# Editing a nanobody against a Tenacibaculum DUF3887 protein

The target is a DUF3887 domain-containing protein from Tenacibaculum, possibly a single domain of it. The site combines a largely helical stretch, bearing hydrophobic and charged side chains, with neighbouring strands.

Target sequence: MKVLYSSILVLFISFSVFSQSKEDYKSTLDLVKKAFNEKKSTLLHAKFDSKLQKELEAKAFAKSIDSLHDEKGNISTYELIMEDDKEKNYLVEFENGSMLIVLYLSPNGSISKFHIKDY

The starting binder is a 124-residue nanobody that engages the site through its CDR2 and CDR3 loops.

Starting sequence: QVQLVESGGGLVQAGDSLRLACAASGITFSNYVMGWFRQAPGKEREYIARIYSSGDSAYYADSVKGRYTISRDNAKNTAYLQMNSLKPEDTANYYCAAVRLLRIYPDAEDFSYWGQGTQVTVSS

Here is the predicted structure of the unmutated complex.
């Protein structure tokens, strides 16, 4: 009976940690889609860590995102297609084509890796 | 056809400054992110600087931060690399490269177009 309770407790802890991490990535991708489609990329940029914010300042980020929106249209769906311990790769469907979004979140929930590239 | 042509390389002394230029043709320059790379003999190519089309956001590798400044003149279709306080270890072939603005936070493998390079040699 004690061994069974310990196994159940470990399972619940593991499930909770996995569910929180998965929810954080879903929430972040939902923000990406919303910010992209509504041209509110400043809200997305605010989630970046300080290194990414320095490399591409909010105004320049918005220009890059607006250029992408002009070419590809709105994001319709995203799907996780590949991951490892360093990043997650999402296939993102736009009105006019597909692209990859590479994403990694720090433990505090900030975006520490973000790339949009050809699929 | 797209062409990127580097110029301004040469032989200089340690402590000198040098300005490289990268003239672009065959692209709408303002739609491109420009990058500078270098490759020293026997070493892997290093991604050293990147500048977005607006000109007010730049990336620098730690090895050159504080000494190098990337800039661009969209009216002249030209990117520049100002290199100050040069050291012998800065000796390399310097390459400019370009990628469409559609790549957000591009890394080295995202760059689509490359120049042929210009040699910078820094003697002690």
């Amino acid at each position: 009976m004690k061994v069974l309770y310990s196994s159940i407790l470990v399972l619940f802890i593991s499930f909770s940690v996995f569910s929180q991490s998965k929810e954080d990535y879903k929430s972040t991708l939902d923000l990406v889609k919303k910010a992209f489609n509504e041209k509110k990329s400043t809200l997305l940029h605010a989630k970046f860590d300080s290194k990414l914010q320095k490399e591409l300042e909010a105004k320049a980020f918005a220009k890059s995102i607006d250029s992408l929106h002009d070419e590809k249209g709105n994001i319709s769906t995203y799907e996780l297609i590949m991951e490892d311990d360093k990043e997650k790769n999402y296939l993102v469907e736009f009105e006019n084509g597909s692209m990859l979004i590479v994403l990694y979140l720090s433990p505090n929930g900030s975006i520490s890796k973000f790339h949009i590239k050809d699929y | 056809q797209v062409q990127l042509v580097e110029s301004g390389g040469g032989l200089v002394q340690a402590g000198d400054s040098l300005r490289l230029a990268c003239a672009a043709s065959g692209i709408t320059f303002s739609n491109y992110v420009m990058g500078w790379f270098r490759q020293a003999p026997g070493k892997e190519r290093e991604y050293i600087a990147r500048i977005y089309s607006s000109g007010d956001s730049a990336y620098y590798a730690d090895s050159v931060k504080g000494r190098y400044t990337i800039s661009r003149d969209n009216a002249k279709n030209t990117a520049y690399l100002q290199m100050n306080s040069l050291k012998p270890e800065d000796t390399a072939n310097y390459y400019c490269a370009a990628v469409r603005l559609l790549r957000i936070y591009p890394d080295a493998e995202d760059f689509s177009y490359w120049g042929q390079g210009t040699q910078v040699t820094v003697s002690s």

Numbering runs sequentially along each chain and follows no antibody scheme. All structures and effects come from comparing computed models, and none is measured. Each step edits the baseline, the best binder so far.

## Step 1: glutamate in place of Leu101

Leu101, in CDR3, rests against target Ser64. Following this edit, the target is predicted to be bound far less well than by the baseline. No reliable pose emerges, so the cause is unclear.

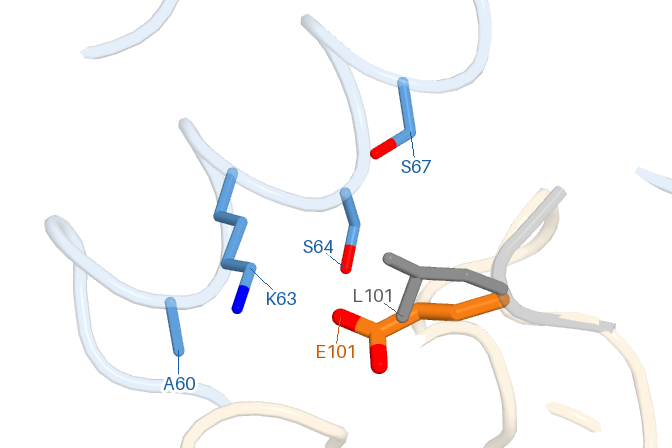
Glu101 overlaid on the earlier pose near target Lys63 and Ser64, with the old side chain gray, the new orange and the target blue. Dashes in these pictures mark polar contacts in a single prediction; only those that persist from model to model count as bonds in the text.

## Step 2: alanine in place of Tyr52, asparagine in place of Ser54

In CDR2, Tyr52 lies against target Leu56, while Ser54 grazes target Ala60. All told, the variant is predicted to bind far more weakly. Its placement is uncertain; removing the ring may leave target Leu56 uncovered, but the edits cannot be separated.

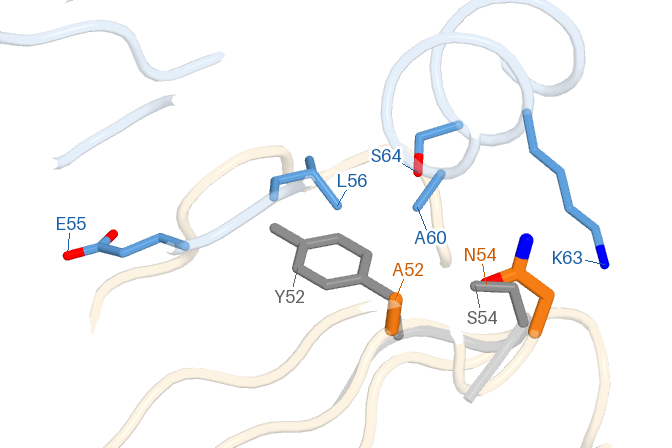
Ala52 and Asn54 overlaid on the earlier pose near target Leu56 and Ala60.

## Step 3: leucine in place of Tyr59, threonine in place of Tyr105, glutamate in place of Asp110

Tyr59 of CDR2 meets target Glu55, and Asp110 of CDR3 brushes target Lys117. Tyr105, also in CDR3, nestles among target Phe48, Leu52, Leu56, Phe61, Phe114 and His115. What these edits do is sharply reduce predicted binding. The model yields no dependable complex, plausibly because threonine cannot fill that largely hydrophobic pocket.

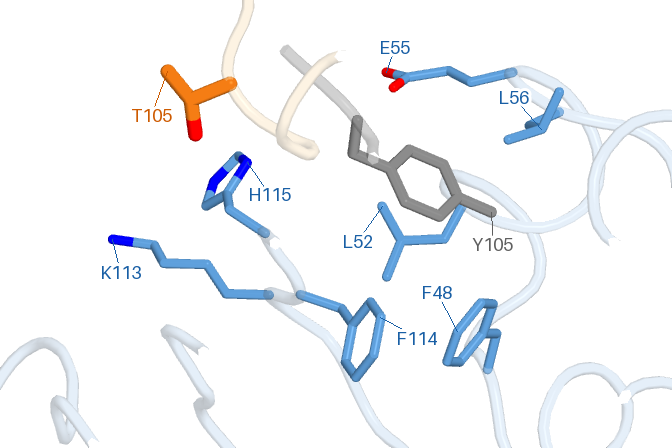
Thr105 overlaid on the earlier pose near target Phe48, Leu52 and Phe114.

## Step 4: leucine in place of Tyr52, threonine in place of Ser53

Tyr52 covers target Leu56, and Ser53 only skims target Lys63. The variant is expected to show much weaker binding than the baseline. Without a trustworthy pose, neither edit can be singled out.

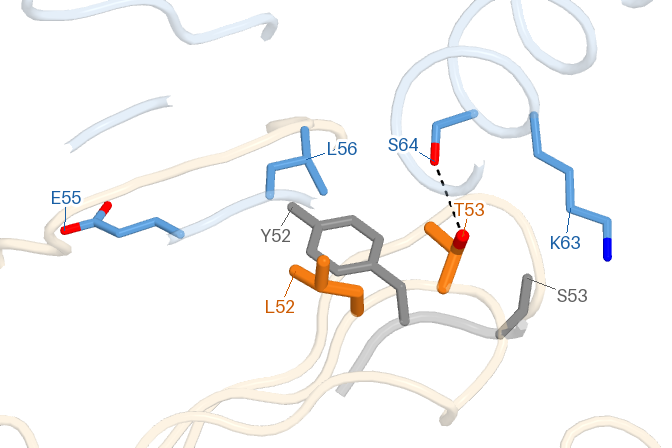
Leu52 and Thr53 of the binder near target Leu56 and Lys63.

## Step 5: asparagine in place of Asp56, phenylalanine in place of Ala58

In CDR2, Asp56 has no lasting target contact, and Ala58 grazes target Lys54 and Glu55. With these edits, the binder is predicted to bind far less tightly. No settled pose results, and such sparse contacts do not explain the loss.

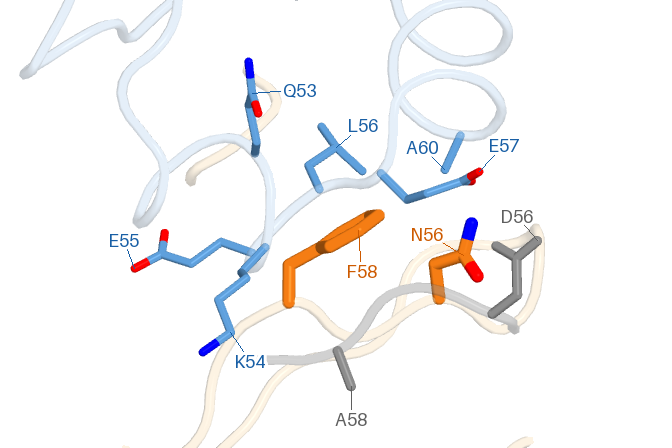
Asn56 and Phe58 overlaid on the earlier pose near target Lys54 and Glu55.

## Step 6: phenylalanine in place of Tyr52, leucine in place of Tyr105, tyrosine in place of Asp107

Tyr52 touches target Leu56, Tyr105 fills the pocket, and Asp107 of CDR3 forms a salt bridge with target Lys117. Swapping in these residues is expected to leave a much weaker binder. The complex is poorly defined; losing the pocket ring and the charge pair could both contribute.

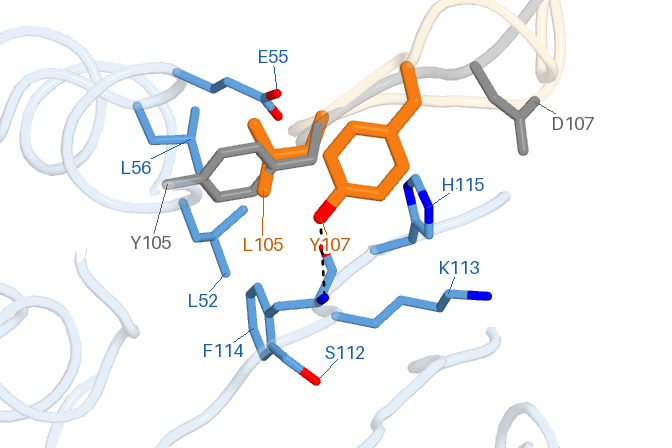
Leu105 and Tyr107 near target Leu52, Phe114 and His115.

## Step 7: serine in place of Tyr52, proline in place of Leu101

The original residues contact target Leu56 and Ser64, respectively. Following these edits, the target is predicted to be bound far less well. No credible pose appears. Serine offers little packing surface and proline restricts the backbone, so either might be responsible.

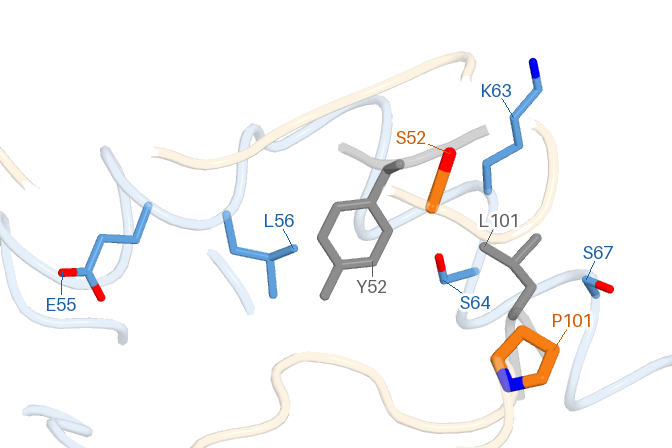
Ser52 and Pro101 near target Leu56 and Ser64.

## Step 8: tyrosine in place of Leu102, phenylalanine in place of Arg103

In CDR3, Leu102 lies against target Leu68 and Glu71, and Arg103 forms a salt bridge with target Asp118. All told, the variant is predicted to bind far more strongly, and it becomes the baseline.

Tyr102 keeps leucine's partners and adds target Ser67 and Met99. Phe103 gives up the salt bridge but leans on target Lys117 and Asp118, while the backbone of binder Leu101 gains a hydrogen bond to target Ser64. Broad rings probably cover this surface better, although the credit belongs to the pair.

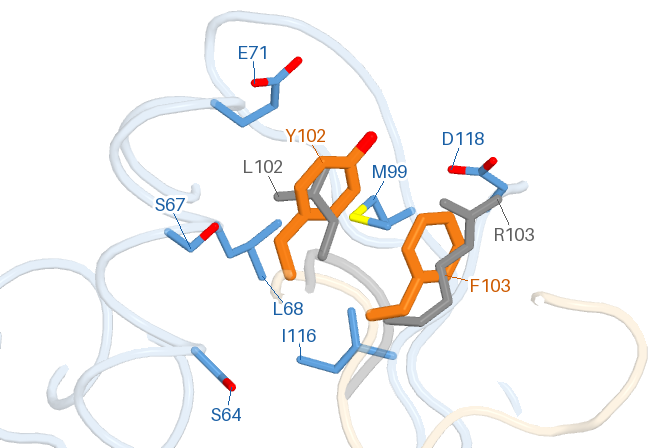
Tyr102 and Phe103 near target Leu68, Glu71, Met99 and Asp118.

## Step 9: leucine in place of Ser54

Ser54 makes only glancing contact with target Ala60. What leucine does is boost predicted binding, and the edit is carried forward. It reaches target Lys59, Ala60 and Lys63, probably exploiting the nonpolar surface of the alanine and the lysine stems.

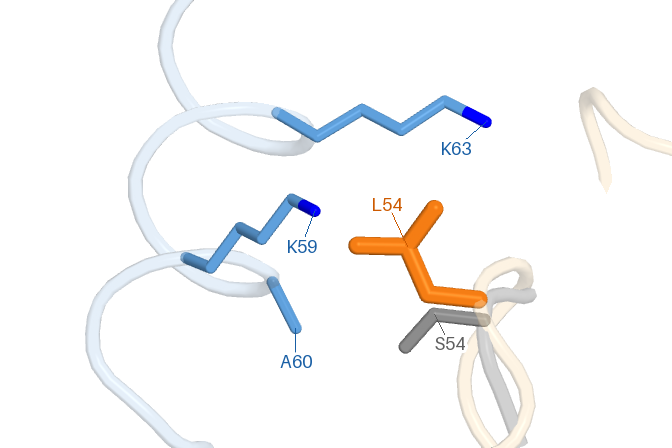
Leu54 beside target Lys59, Ala60 and Lys63.

## Step 10: leucine in place of Tyr102, arginine in place of Phe103

The rings span target Ser67, Leu68, Glu71, Met99, Lys117 and Asp118. This reversion is expected to show much weaker binding than the baseline. The pose becomes unreliable, suggesting that binder Leu54 cannot compensate for the aromatic pair.

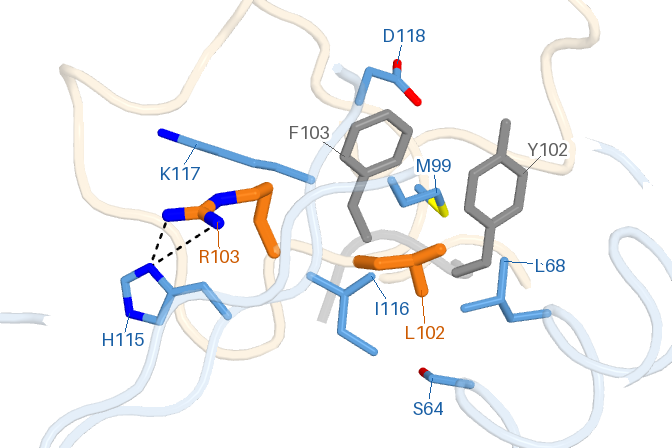
Leu102 and Arg103 near target Leu68, Met99 and Asp118.

## Step 11: threonine in place of Tyr105

Tyr105 now contacts target Phe48, Leu52, Leu56 and Phe114, and hydrogen-bonds to the backbone of target Leu52. With threonine, the binder is predicted to bind far less tightly. Thr105 forms hydrogen bonds with target His115 and the Phe114 backbone but loses the pocket packing, which polar contacts apparently cannot replace.

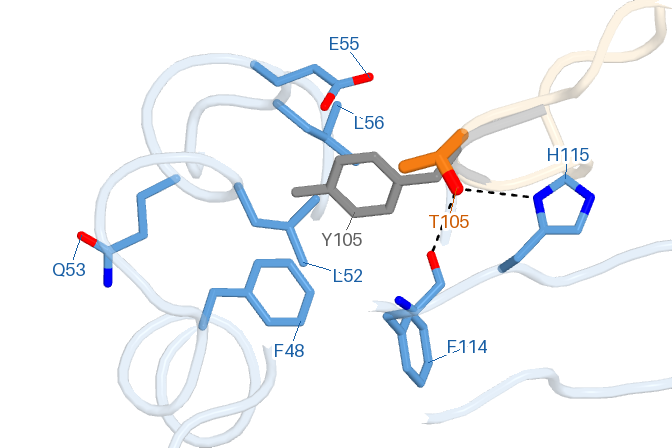
Thr105 near target Phe48, Leu52, Phe114 and His115.

## Step 12: phenylalanine in place of Tyr105

Tyr105 offers the pocket both a ring and a hydroxyl. Swapping in phenylalanine is expected to leave an about equally good binder, and the baseline stands. The packing persists without the hydrogen bond to target Leu52, implying that the ring does the work.

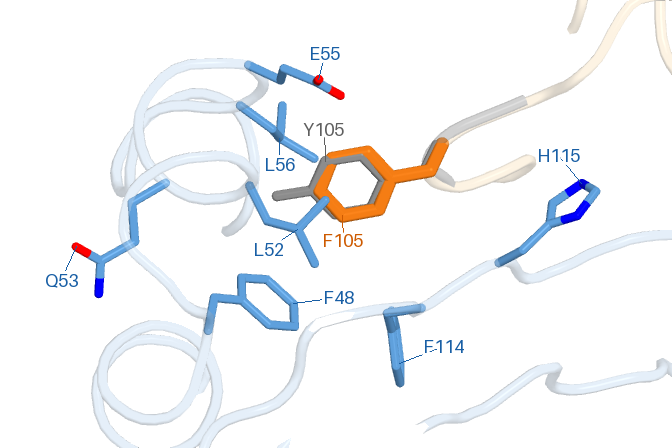
Phe105 among target Phe48, Leu52, Leu56 and Phe114.

## Step 13: serine in place of Leu54, tyrosine in place of Leu101, glutamate in place of Asp107

Leu54 covers target Lys59, Ala60 and Lys63; Leu101 meets target Lys63, Ser64 and Ser67; Asp107 now rests on target His115. Following these edits, the target is predicted to be bound far less well.

Glu107 pairs with target Lys117 and Tyr101 hydrogen-bonds to target Ser67 and Glu71, but Ser54 makes no stable contact and Tyr101 lacks leucine's backbone bond to target Ser64. Those losses may outweigh the gains.

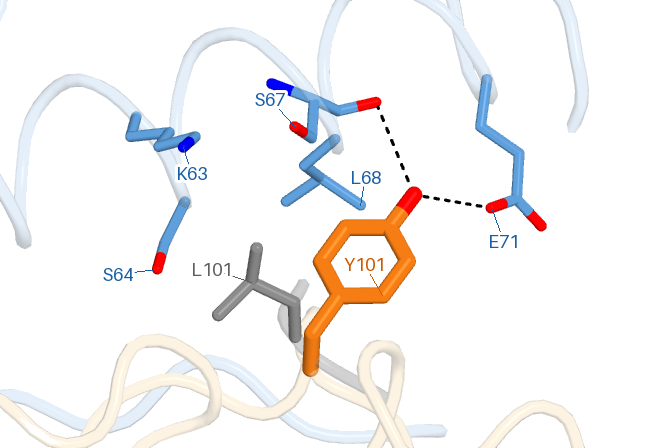
Tyr101 near target Ser64, Ser67 and Glu71.

## Step 14: glutamate in place of Leu101, phenylalanine in place of Tyr105, glutamate in place of Asp107

Leu101 lies along target Lys63, Ser64 and Ser67, Tyr105 occupies the pocket, and Asp107 touches target His115. All told, the variant is predicted to bind more strongly, and it becomes the baseline.

Glu101 and Glu107 form salt bridges with target Lys63 and Lys117, respectively, and Phe105 retains the pocket. Because phenylalanine alone is neutral, the charge pairs are the likelier cause, though neither is isolated. Glu101 fares badly in step 1, so its effect seems to depend on the surrounding edits.

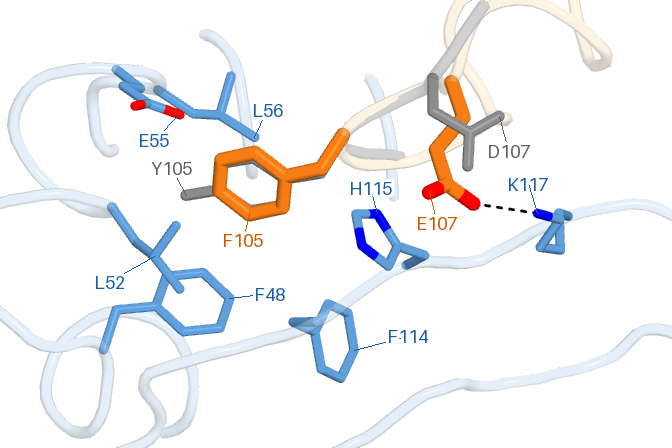
Phe105 and Glu107 near target Phe114, His115 and Lys117.

## Step 15: aspartate in place of Glu101, histidine in place of Tyr102

Glu101 pairs with target Lys63, and Tyr102 spans target Ser67, Leu68, Glu71 and Met99. What these edits do is leave predicted binding about as it was, so they are not retained. Asp101 preserves the salt bridge and hydrogen-bonds to target Ser67, while His102 keeps tyrosine's partners except Met99. A shorter acid and a smaller ring seem jointly sufficient.

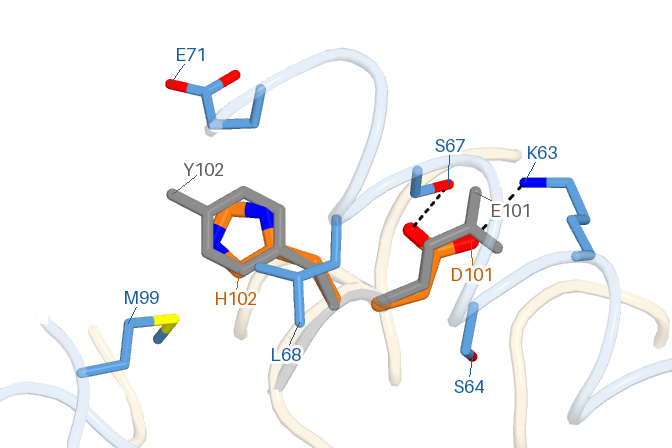
Asp101 and His102 near target Lys63, Ser67, Leu68 and Glu71.

## Step 16: leucine in place of Tyr52

Tyr52 still sits against target Leu56. The leucine variant is expected to show weaker binding than the baseline. Leucine merely brushes target Leu56, Ala60 and Ser64, and the salt bridge from binder Arg50 to target Glu55 disappears. Tyrosine may help seat CDR2 as a whole.

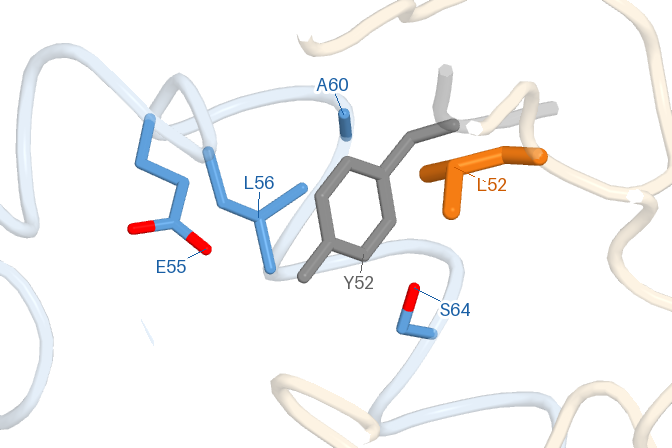
Binder Leu52 near target Glu55, Leu56 and Ala60.

## Step 17: leucine in place of Tyr52, valine in place of Tyr102

Tyr52 contacts target Leu56, and Tyr102 extends from target Ser67 to Met99. With these edits, the binder is predicted to bind far less tightly. Leucine keeps contact with target Leu56, but Val102 falls short of target Glu71 and Met99. The drop exceeds that in step 16, suggesting an added cost from valine.

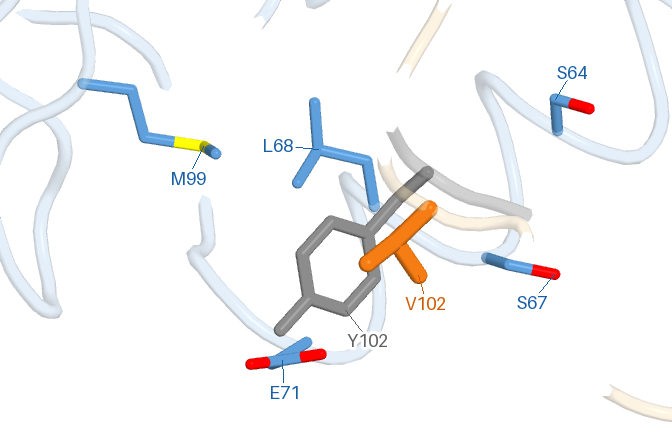
Val102 near target Ser67, Leu68, Glu71 and Met99.

## The resulting design

The best design comes from step 14 and carries Leu54, Glu101, Tyr102, Phe103, Phe105 and Glu107. It has a confidently modelled interface and is predicted to bind far better than the starting nanobody.

Final sequence: QVQLVESGGGLVQAGDSLRLACAASGITFSNYVMGWFRQAPGKEREYIARIYSLGDSAYYADSVKGRYTISRDNAKNTAYLQMNSLKPEDTANYYCAAVREYFIFPEAEDFSYWGQGTQVTVSS

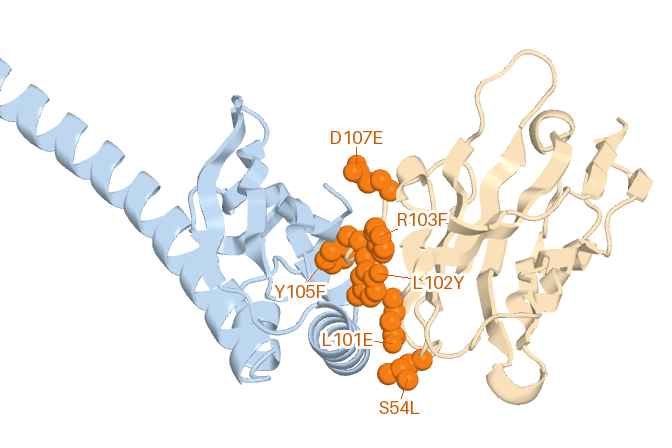
The final complex, with the target pale blue, the binder pale orange and side chains that differ from the start as orange spheres.

## What the target wants from a binder

The predictions favor an aromatic CDR3. Binder position 105 calls for tyrosine or phenylalanine in the pocket formed by target Phe48, Leu52, Leu56 and Phe114. Beside it, the unedited binder Ile104 contacts target Phe61 and Phe114 and pairs backbones with target Ile116. Rings at binder positions 102 and 103 are favored together, covering the surface from target Leu68 to Asp118.

In CDR2, the models prefer Tyr52 against target Leu56, and Leu54 against target Lys59, Ala60 and Lys63. With that packing established, acids at binder positions 101 and 107 appear to suit target Lys63 and Lys117, while binder Arg50 and Arg100 pair with target Glu55 and Glu71.

The predictions argue against replacing the rings at binder positions 52, 102 and 105 with small or aliphatic side chains, trading pocket packing for hydrogen bonds, or introducing Glu101 alone into the starting design.